Target, a KTSC domain-containing protein from Sphingomonadaceae: MPSSVIRRFDYDERDQRLDIEFVSGNRYSYHQVPARIATALRAATSKGSFFNRRIRDHFAFTRREAD

Starting antibody Fv: VH: QVQLVQSGAEVKKPGSSVKVSCKASGGSIRDLLISWVRQAPGQGLEWMGWIDPYVEKTNYAQKFQGRVIITADESSNTAYMELNSLKSEDTAVYYCAKNYLGSDDDDYFDDGIRFDIWGQGTMVTVSS VL: DIVLTQTPLSLPVSLGDQASISCRSSQSVVDIFGYTYLHWYLQKPGQSPKLLIYKVSDRYSGVPDRFSGSGSGTDFTLKISRVEAEDLGVYFCSQYYGGLRNTFGAGTKLELK

Structure prediction before any mutation:
């Protein structure tokens, strides 16, 4: 089920970086995210809930330019 | 529904270490994010760090980096905080506290980190 | 780190008084979703802290409606409309934003005159 808040995300395994675009158009990169966490996000029934509980406040992030 | 029960008070000499336990009930420690917060007598609260056993991550306050080790043991459903190279200024009550991790509701990101359940505290006294 | 400055540090009251406690942050504590990570805790004598108000104004489960939080930007306020004996203790504001670090204000002791 796609998230009503997360539009899309991509994971860069080499840099361990999780790039998320929210439905607002805002884009953020989360750093030092283990691959198994990105895999679990992909498999999650509720991606917004998983992000909120396991990623949001657990990893450092940088803001990317919104479109 | 989650409860956190801590180990008993300790008296330690400078230069030694202490390891305080925090046993969870009403939920699996794997599903909890556990913080440690201390309070010196008559002083305010000082965050030391947290552990998230699910993501296998610890996060330490800079002041304690290199001296604190926070661990969790799923088989005993217990988190631990070990503080090394104790000094007299480490005399404090040490609390474990559960961070709220957010709701199951996918539409809302209004659930920020906060300490919703606290252990009873463990007094650690460091004296010569 | 974000510094939280509480005033006053001591607030003597009579039962039934209105009480007001200030918390000022050194910088914005608004997250990427526009929510403010500013919380209030009450520590009664001899007890662990307890969550009272989260995200500026939301009361935690079981907290009476005589407690209210408000504020925006860097200035935040906790109010008690009519102080009761069980409200005495030390109030702490806290934040969690940017750099994955919690900080607390120094506390405000609510005590009888």
């Amino acid at each position: 089920m796609p998230s009503s808040v997360i539009r899309r995300f991509d994971y860069d395994e080499r840099d361990q970086r999780l790039d998320i675009e929210f439905v607002s158009g805002n884009r953020y990169s989360y750093h030092q995210v283990p691959a198994r966490i990105a895999t679990a996000l992909r498999a999650a029934t509720s991606k917004g809930s998983f992000f909120n509980r396991r990623i949001r406040d657990h990893f450092a992030f940088t803001r990317r330019e919104a479109d | 529904q989650v409860q956190l029960v801590q180990s008993g008070a300790e008296v330690k000499k400078p230069g030694s270490s202490v390891k305080v336990s925090c046993k969870a009930s009403g939920g699996s420690i794997r599903d909890l994010l556990i913080s440690w917060v201390r309070q010196a007598p008559g002083q305010g609260l000082e965050w030391m760090g947290w552990i998230d056993p699910y993501v296998e991550k610890t996060n330490y306050a800079q002041k304690f980096q290199g001296r604190v080790i926070i661990t969790a043991d799923e088989s005993s459903n217990t988190a631990y905080m070990e503080l090394n190279s104790l000094k007299s200024e480490d005399t404090a009550v040490y609390y474990c506290a559960k961070n709220y991790l957010g709701s199951d509701d996918d539409d809302y990101f209004d659930d920020g980190i906060r300490f919703d359940i606290w252990g009873q505290g463990t007094m650690v006294t460091v004296s010569s | 780190d974000i510094v939280l400055t509480q005033t006053p540090l001591s607030l003597p009251v009579s039962l039934g008084d209105q009480a007001s406690i200030s918390c000022r942050s050194s910088q914005s504590v608004v997250d990427i979703f526009g929510y403010t990570y500013l919380h209030w805790y009450l520590q009664k004598p001899g007890q662990s802290p307890k969550l009272l108000i989260y995200k500026v104004s939301d009361r935690y489960s079981g907290v009476p409606d005589r407690f209210s939080g408000s504020g925006s930007g860097t200035d935040f306020t906790l109010k008690i409309s009519r102080v009761e004996a069980e409200d005495l203790g030390v109030y702490f504001c806290s934040q969690y934003y940017g750099g994955l670090r919690n900080t607390f204000g120094a506390g405000t002791k609510l005590e009888l005159k």

The site combined basic side chains (Arg36, Arg53, Arg54, Arg56), a loop carrying Asp57, His58 and Phe59, and an aromatic patch including Phe22 and Phe51. Antibody residues carry H: or L: for the heavy or light chain, target residues have no prefix, and numbering is sequential along each chain. All structures and outcomes here were computed, so they are plausible predictions that no experiment has checked.

## Candidate 1

L:G99Y was predicted to be advantageous and was kept. Glycine had made no stable contact from CDR-L3, whereas tyrosine lay against Phe59 and Ala60. Covering that nonpolar surface probably outweighed losses elsewhere, including a hydrogen bond from L:Tyr96 to the Asp57 backbone.

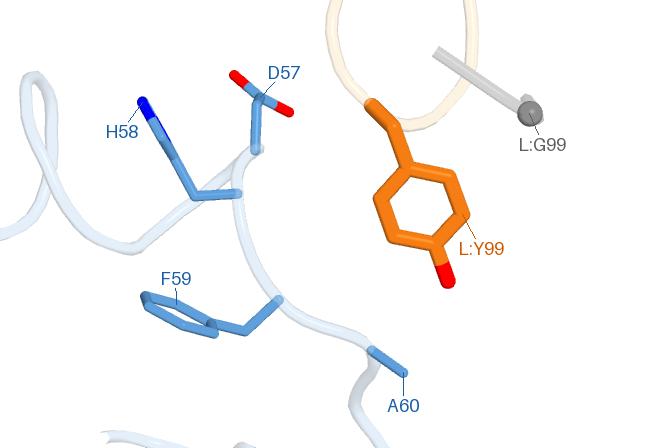
L:G99Y near Phe59 and Ala60, with the old binder overlaid on the new pose (old side chain gray, new orange, target blue). The close-ups each come from a single predicted structure, whose polar contacts are dashed; the text goes by what most predictions agree on, which may be fewer bonds.

## Candidate 2

With L:Y99H + L:L100R, predicted affinity fell sharply below the best design so far. The smaller, more polar histidine lost tyrosine's packing against Phe59 and Ala60. Arginine kept leucine's contact with Asp57 and reached Phe61, but brought positive charge to an already basic site. Either mutation could have been responsible.

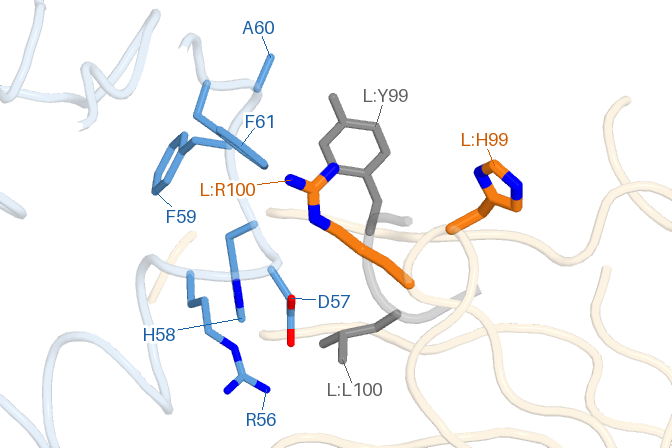
L:Y99H + L:L100R beside Asp57, Phe59, Ala60 and Phe61.

## Candidate 3

H:S103G + H:F109L, in CDR-H3, raised predicted affinity, and both were carried forward. Glycine retained serine's backbone hydrogen bond to Ser49, and both it and H:Gly102 gained one to Arg53. Leucine kept most of phenylalanine's packing, leaving Gly48 but adding a backbone bond to Arg56. Together they may have let the loop settle more closely.

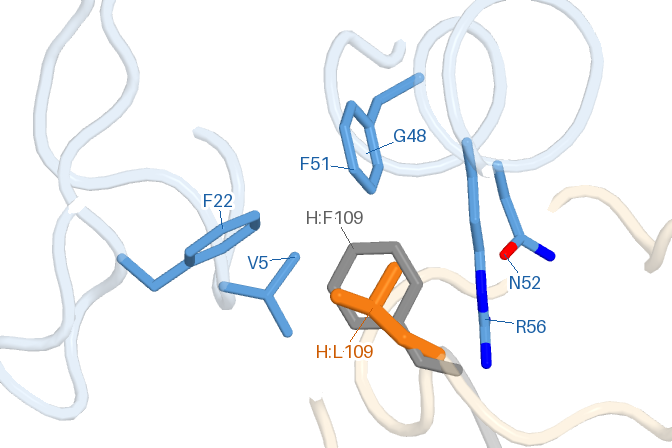
H:F109L among Val5, Phe22, Phe51, Asn52 and Arg56.

## Candidate 4

The CDR-H2 pair H:V55M + H:E56D was predicted to be damaging. Methionine reached Ile37 but lost valine's backbone bond to Arg36. Aspartate, one carbon shorter than glutamate, lost the salt bridge to that same arginine, suggesting that charge needed sufficient reach here.

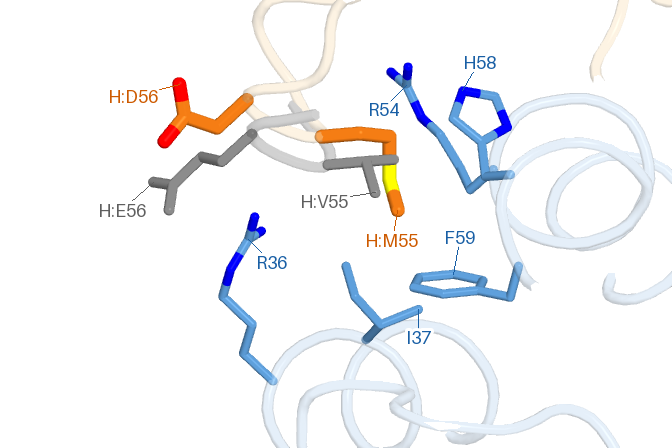
H:V55M + H:E56D near Arg36, Ile37 and Arg54.

## Candidate 5

H:F115L + L:Y99L was predicted to be tolerated, with no clear gain, and was not kept. Neither residue at H:115 steadily touched the target. L:Leu99 gave up Ala60 but still covered Phe59, so a nonaromatic hydrophobic side chain apparently sufficed.

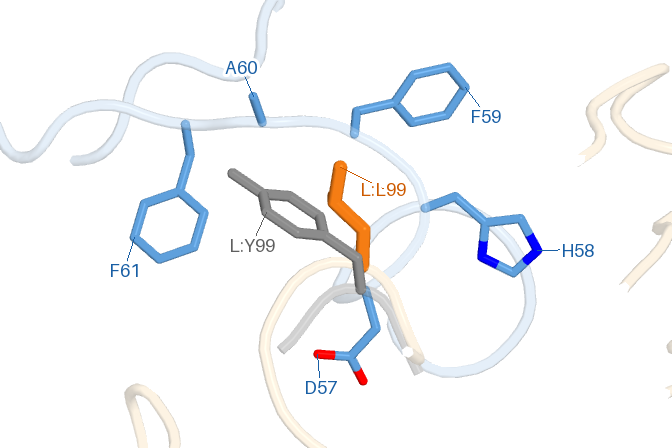
L:Y99L beside Phe59 and Ala60.

## Candidate 6

Predicted affinity rose with H:D111N + H:I113R, which became the best design so far. In CDR-H3, isoleucine had only grazed Asp57. Arginine formed a salt bridge with it, bonded to the Asn52 backbone and lay against Arg56 despite their like charges. H:Asn111 merely brushed Asn52 and Arg56, where aspartate had made no lasting contact. Neither mutation was tested alone.

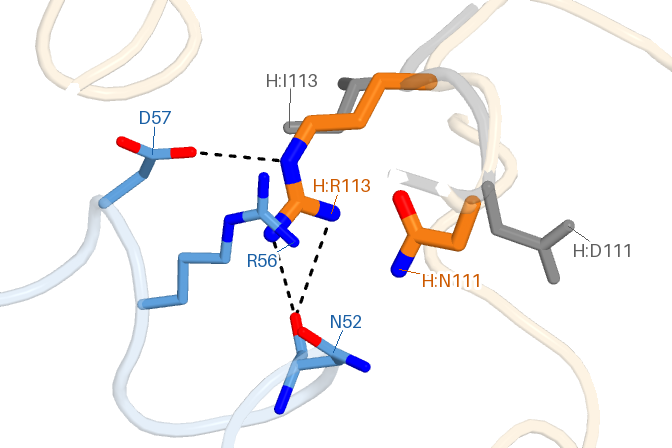
H:D111N + H:I113R with Asn52, Arg56 and Asp57.

## Candidate 7

H:R30K + H:Y54R was predicted to be severely damaging. Lysine in CDR-H1 no longer sat near Arg36 and scarcely met Arg54. Replacing H:Tyr54 removed packing against Ile37 and Phe50 and a backbone bond to Arg36, and set a probably repulsive charge beside the target's Arg54.

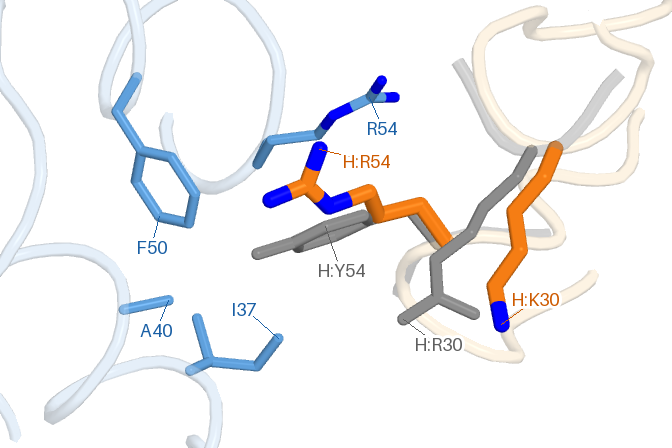
H:R30K + H:Y54R near Ile37, Phe50 and Arg54.

## Candidate 8

H:D52S alone lowered predicted affinity. This CDR-H2 aspartate had formed a salt bridge with Arg54 and a hydrogen bond with His58. Short, neutral serine made neither and only skimmed His58, which suggested that the carboxylate mattered.

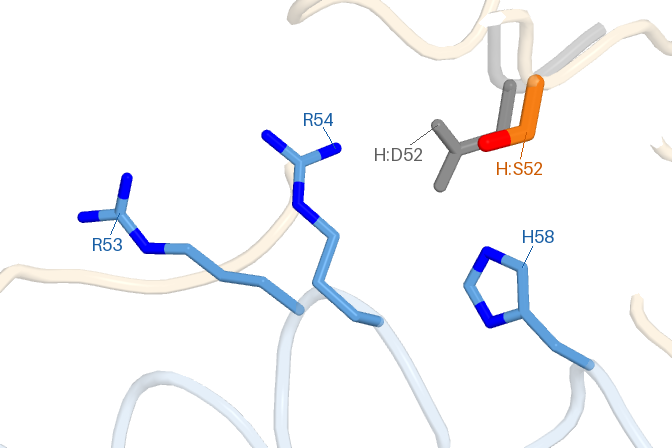
H:D52S beside Arg53, Arg54 and His58.

## Candidate 9

H:D107G + H:Y108F left predicted affinity about level and was not adopted. Glycine gave up aspartate's hydrogen bonds to Ser3, Ser4 and Gly48, while phenylalanine preserved tyrosine's backbone bond to Asn52. The lost CDR-H3 bonds were perhaps worth little more than bonds to water.

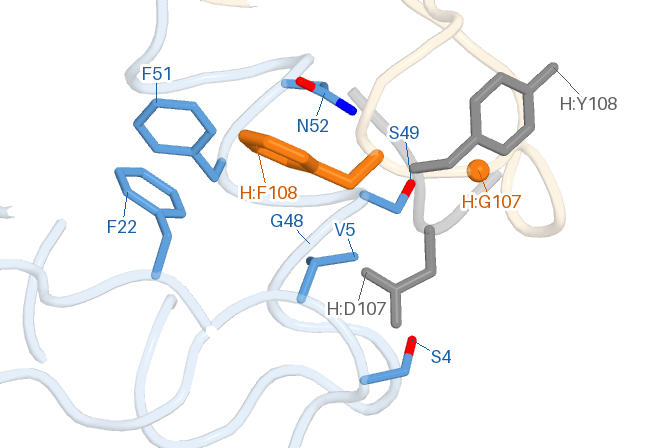
H:D107G + H:Y108F near Ser4, Gly48 and Asn52.

## Candidate 10

Predicted affinity fell steeply with H:D52T + H:R113I. The mutations removed the side chains that had formed salt bridges to Arg54 and Asp57, a plausible cause. The complex could not be modelled reliably, so the new contacts were unknown.

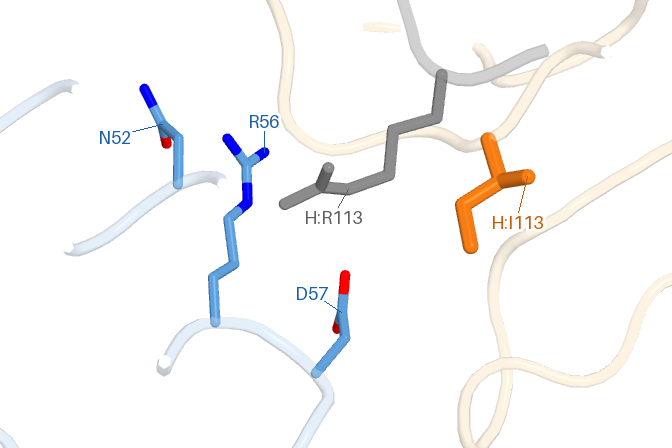
H:R113I near Asn52, Arg56 and Asp57, with the variant overlaid on the earlier design's pose.

## Candidate 11

H:G103P + H:D107Y was predicted to be damaging. Proline retained glycine's backbone bond to Ser49, and tyrosine traded aspartate's hydrogen bonds for packing against Ser4. Since candidate 9 had shed those bonds harmlessly, proline's rigidity or tyrosine's bulk seemed a likelier cause.

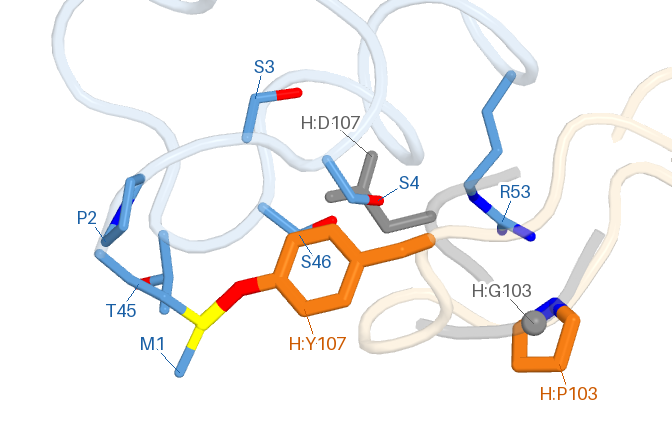
H:G103P + H:D107Y near Ser3, Ser4, Ser46 and Arg53.

## Candidate 12

H:L101V + L:F33N brought a large fall in predicted affinity. Valine touched Arg53 as leucine had. In CDR-L1, however, phenylalanine had nestled against Phe22, Phe51 and Arg56, while asparagine only brushed Pro2 and Arg56. The antibody also shifted on the target, possibly because a small polar amide could not anchor it to the aromatic patch.

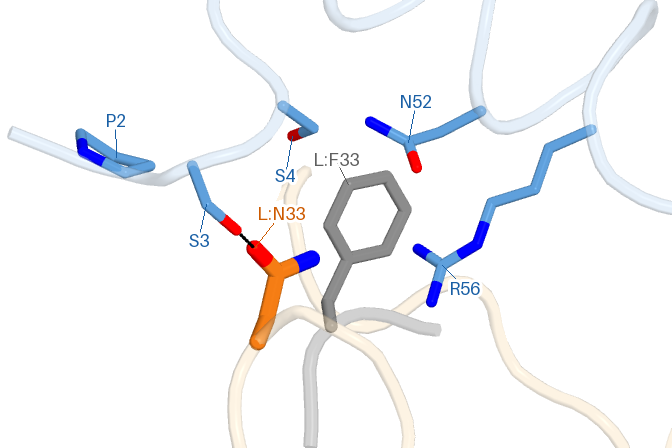
L:F33N near Pro2 and Arg56, with the old binder overlaid on the new pose.

## Candidate 13

H:D52Q + H:Y54M was predicted to be highly damaging. Glutamine still bonded to His58 and reached the Arg53 backbone, but lacked the charge to pair with Arg54. Methionine kept only tyrosine's Arg54 contact, apparently a poor substitute for the broad ring.

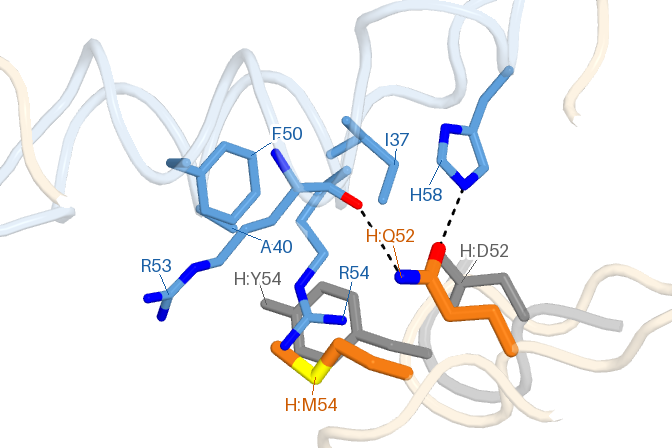
H:D52Q + H:Y54M among Ile37, Phe50, Arg53, Arg54 and His58.

## Candidate 14

With H:R113E + L:L100R, predicted affinity dropped sharply. Glutamate replaced the salt bridge to Asp57 with a probable repulsion. L:Arg100 kept leucine's Asp57 contact and added His58 and the Asn52 backbone, yet did not rescue the pair.

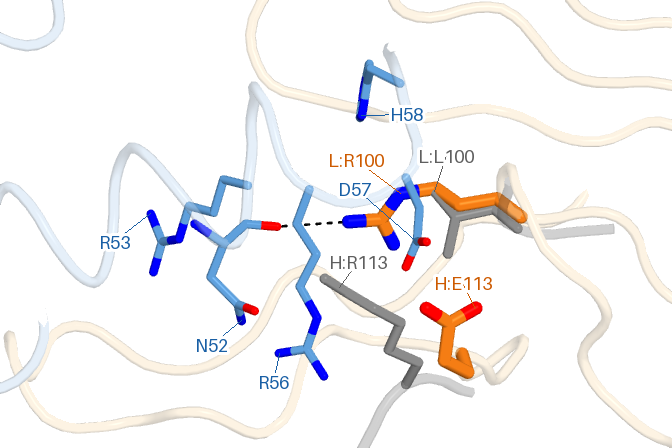
H:R113E + L:L100R around Asn52, Asp57 and His58.

## Candidate 15

H:R30Y + H:Y54D was predicted to be very damaging. H:Tyr30 gained a backbone bond to Arg54 and H:Asp54 a salt bridge, but H:Asp31 lost its own bridge to that residue. H:Tyr54's contacts with Arg36, Ile37 and Phe50 also vanished, so the design seemingly sacrificed packing just to swap acidic partners.

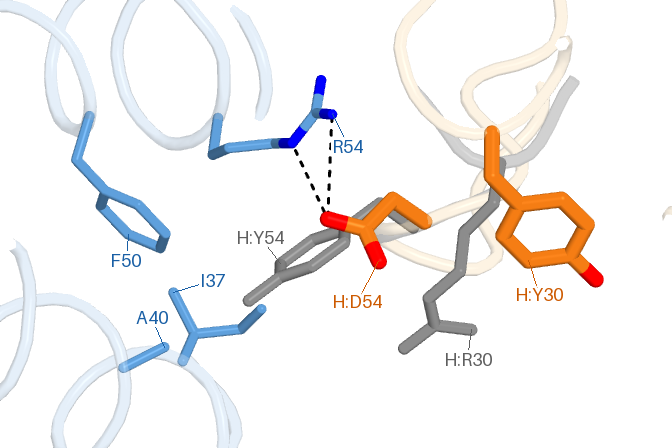
H:R30Y + H:Y54D near Ile37, Phe50 and Arg54.

## The final design

Candidate 6 was best overall, combining L:G99Y + H:S103G + H:F109L + H:D111N + H:I113R. Its interface was modelled with confidence, and its predicted affinity was far above the starting design's.

Final sequence: VH: QVQLVQSGAEVKKPGSSVKVSCKASGGSIRDLLISWVRQAPGQGLEWMGWIDPYVEKTNYAQKFQGRVIITADESSNTAYMELNSLKSEDTAVYYCAKNYLGGDDDDYLDNGRRFDIWGQGTMVTVSS VL: DIVLTQTPLSLPVSLGDQASISCRSSQSVVDIFGYTYLHWYLQKPGQSPKLLIYKVSDRYSGVPDRFSGSGSGTDFTLKISRVEAEDLGVYFCSQYYGYLRNTFGAGTKLELK

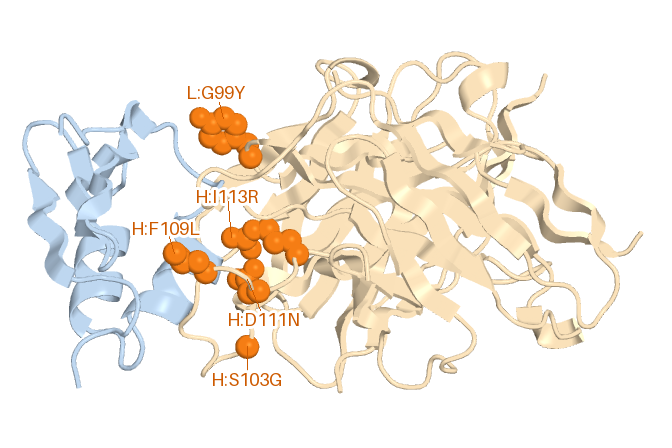
The final complex, with the target pale blue, the binder pale orange and side chains changed from the start as orange spheres.

The predictions favored matched charges: aspartate at H:52 for Arg54 and His58 and, judging from paired mutations, a long acid at H:56 for Arg36 and arginine at H:113 for Asp57. They also favored nonpolar cover, with tyrosine at H:54 against Ile37 and Phe50, phenylalanine at L:33 against Phe22 and Phe51, and tyrosine or leucine at L:99 against Phe59. CDR-H3 fared well with glycine at H:103 alongside leucine at H:109.

The changes to avoid, mostly seen in pairs, were neutralizing H:52, shortening H:56, removing the rings at H:54 or L:33, and placing an acid at H:113 or arginine at L:100.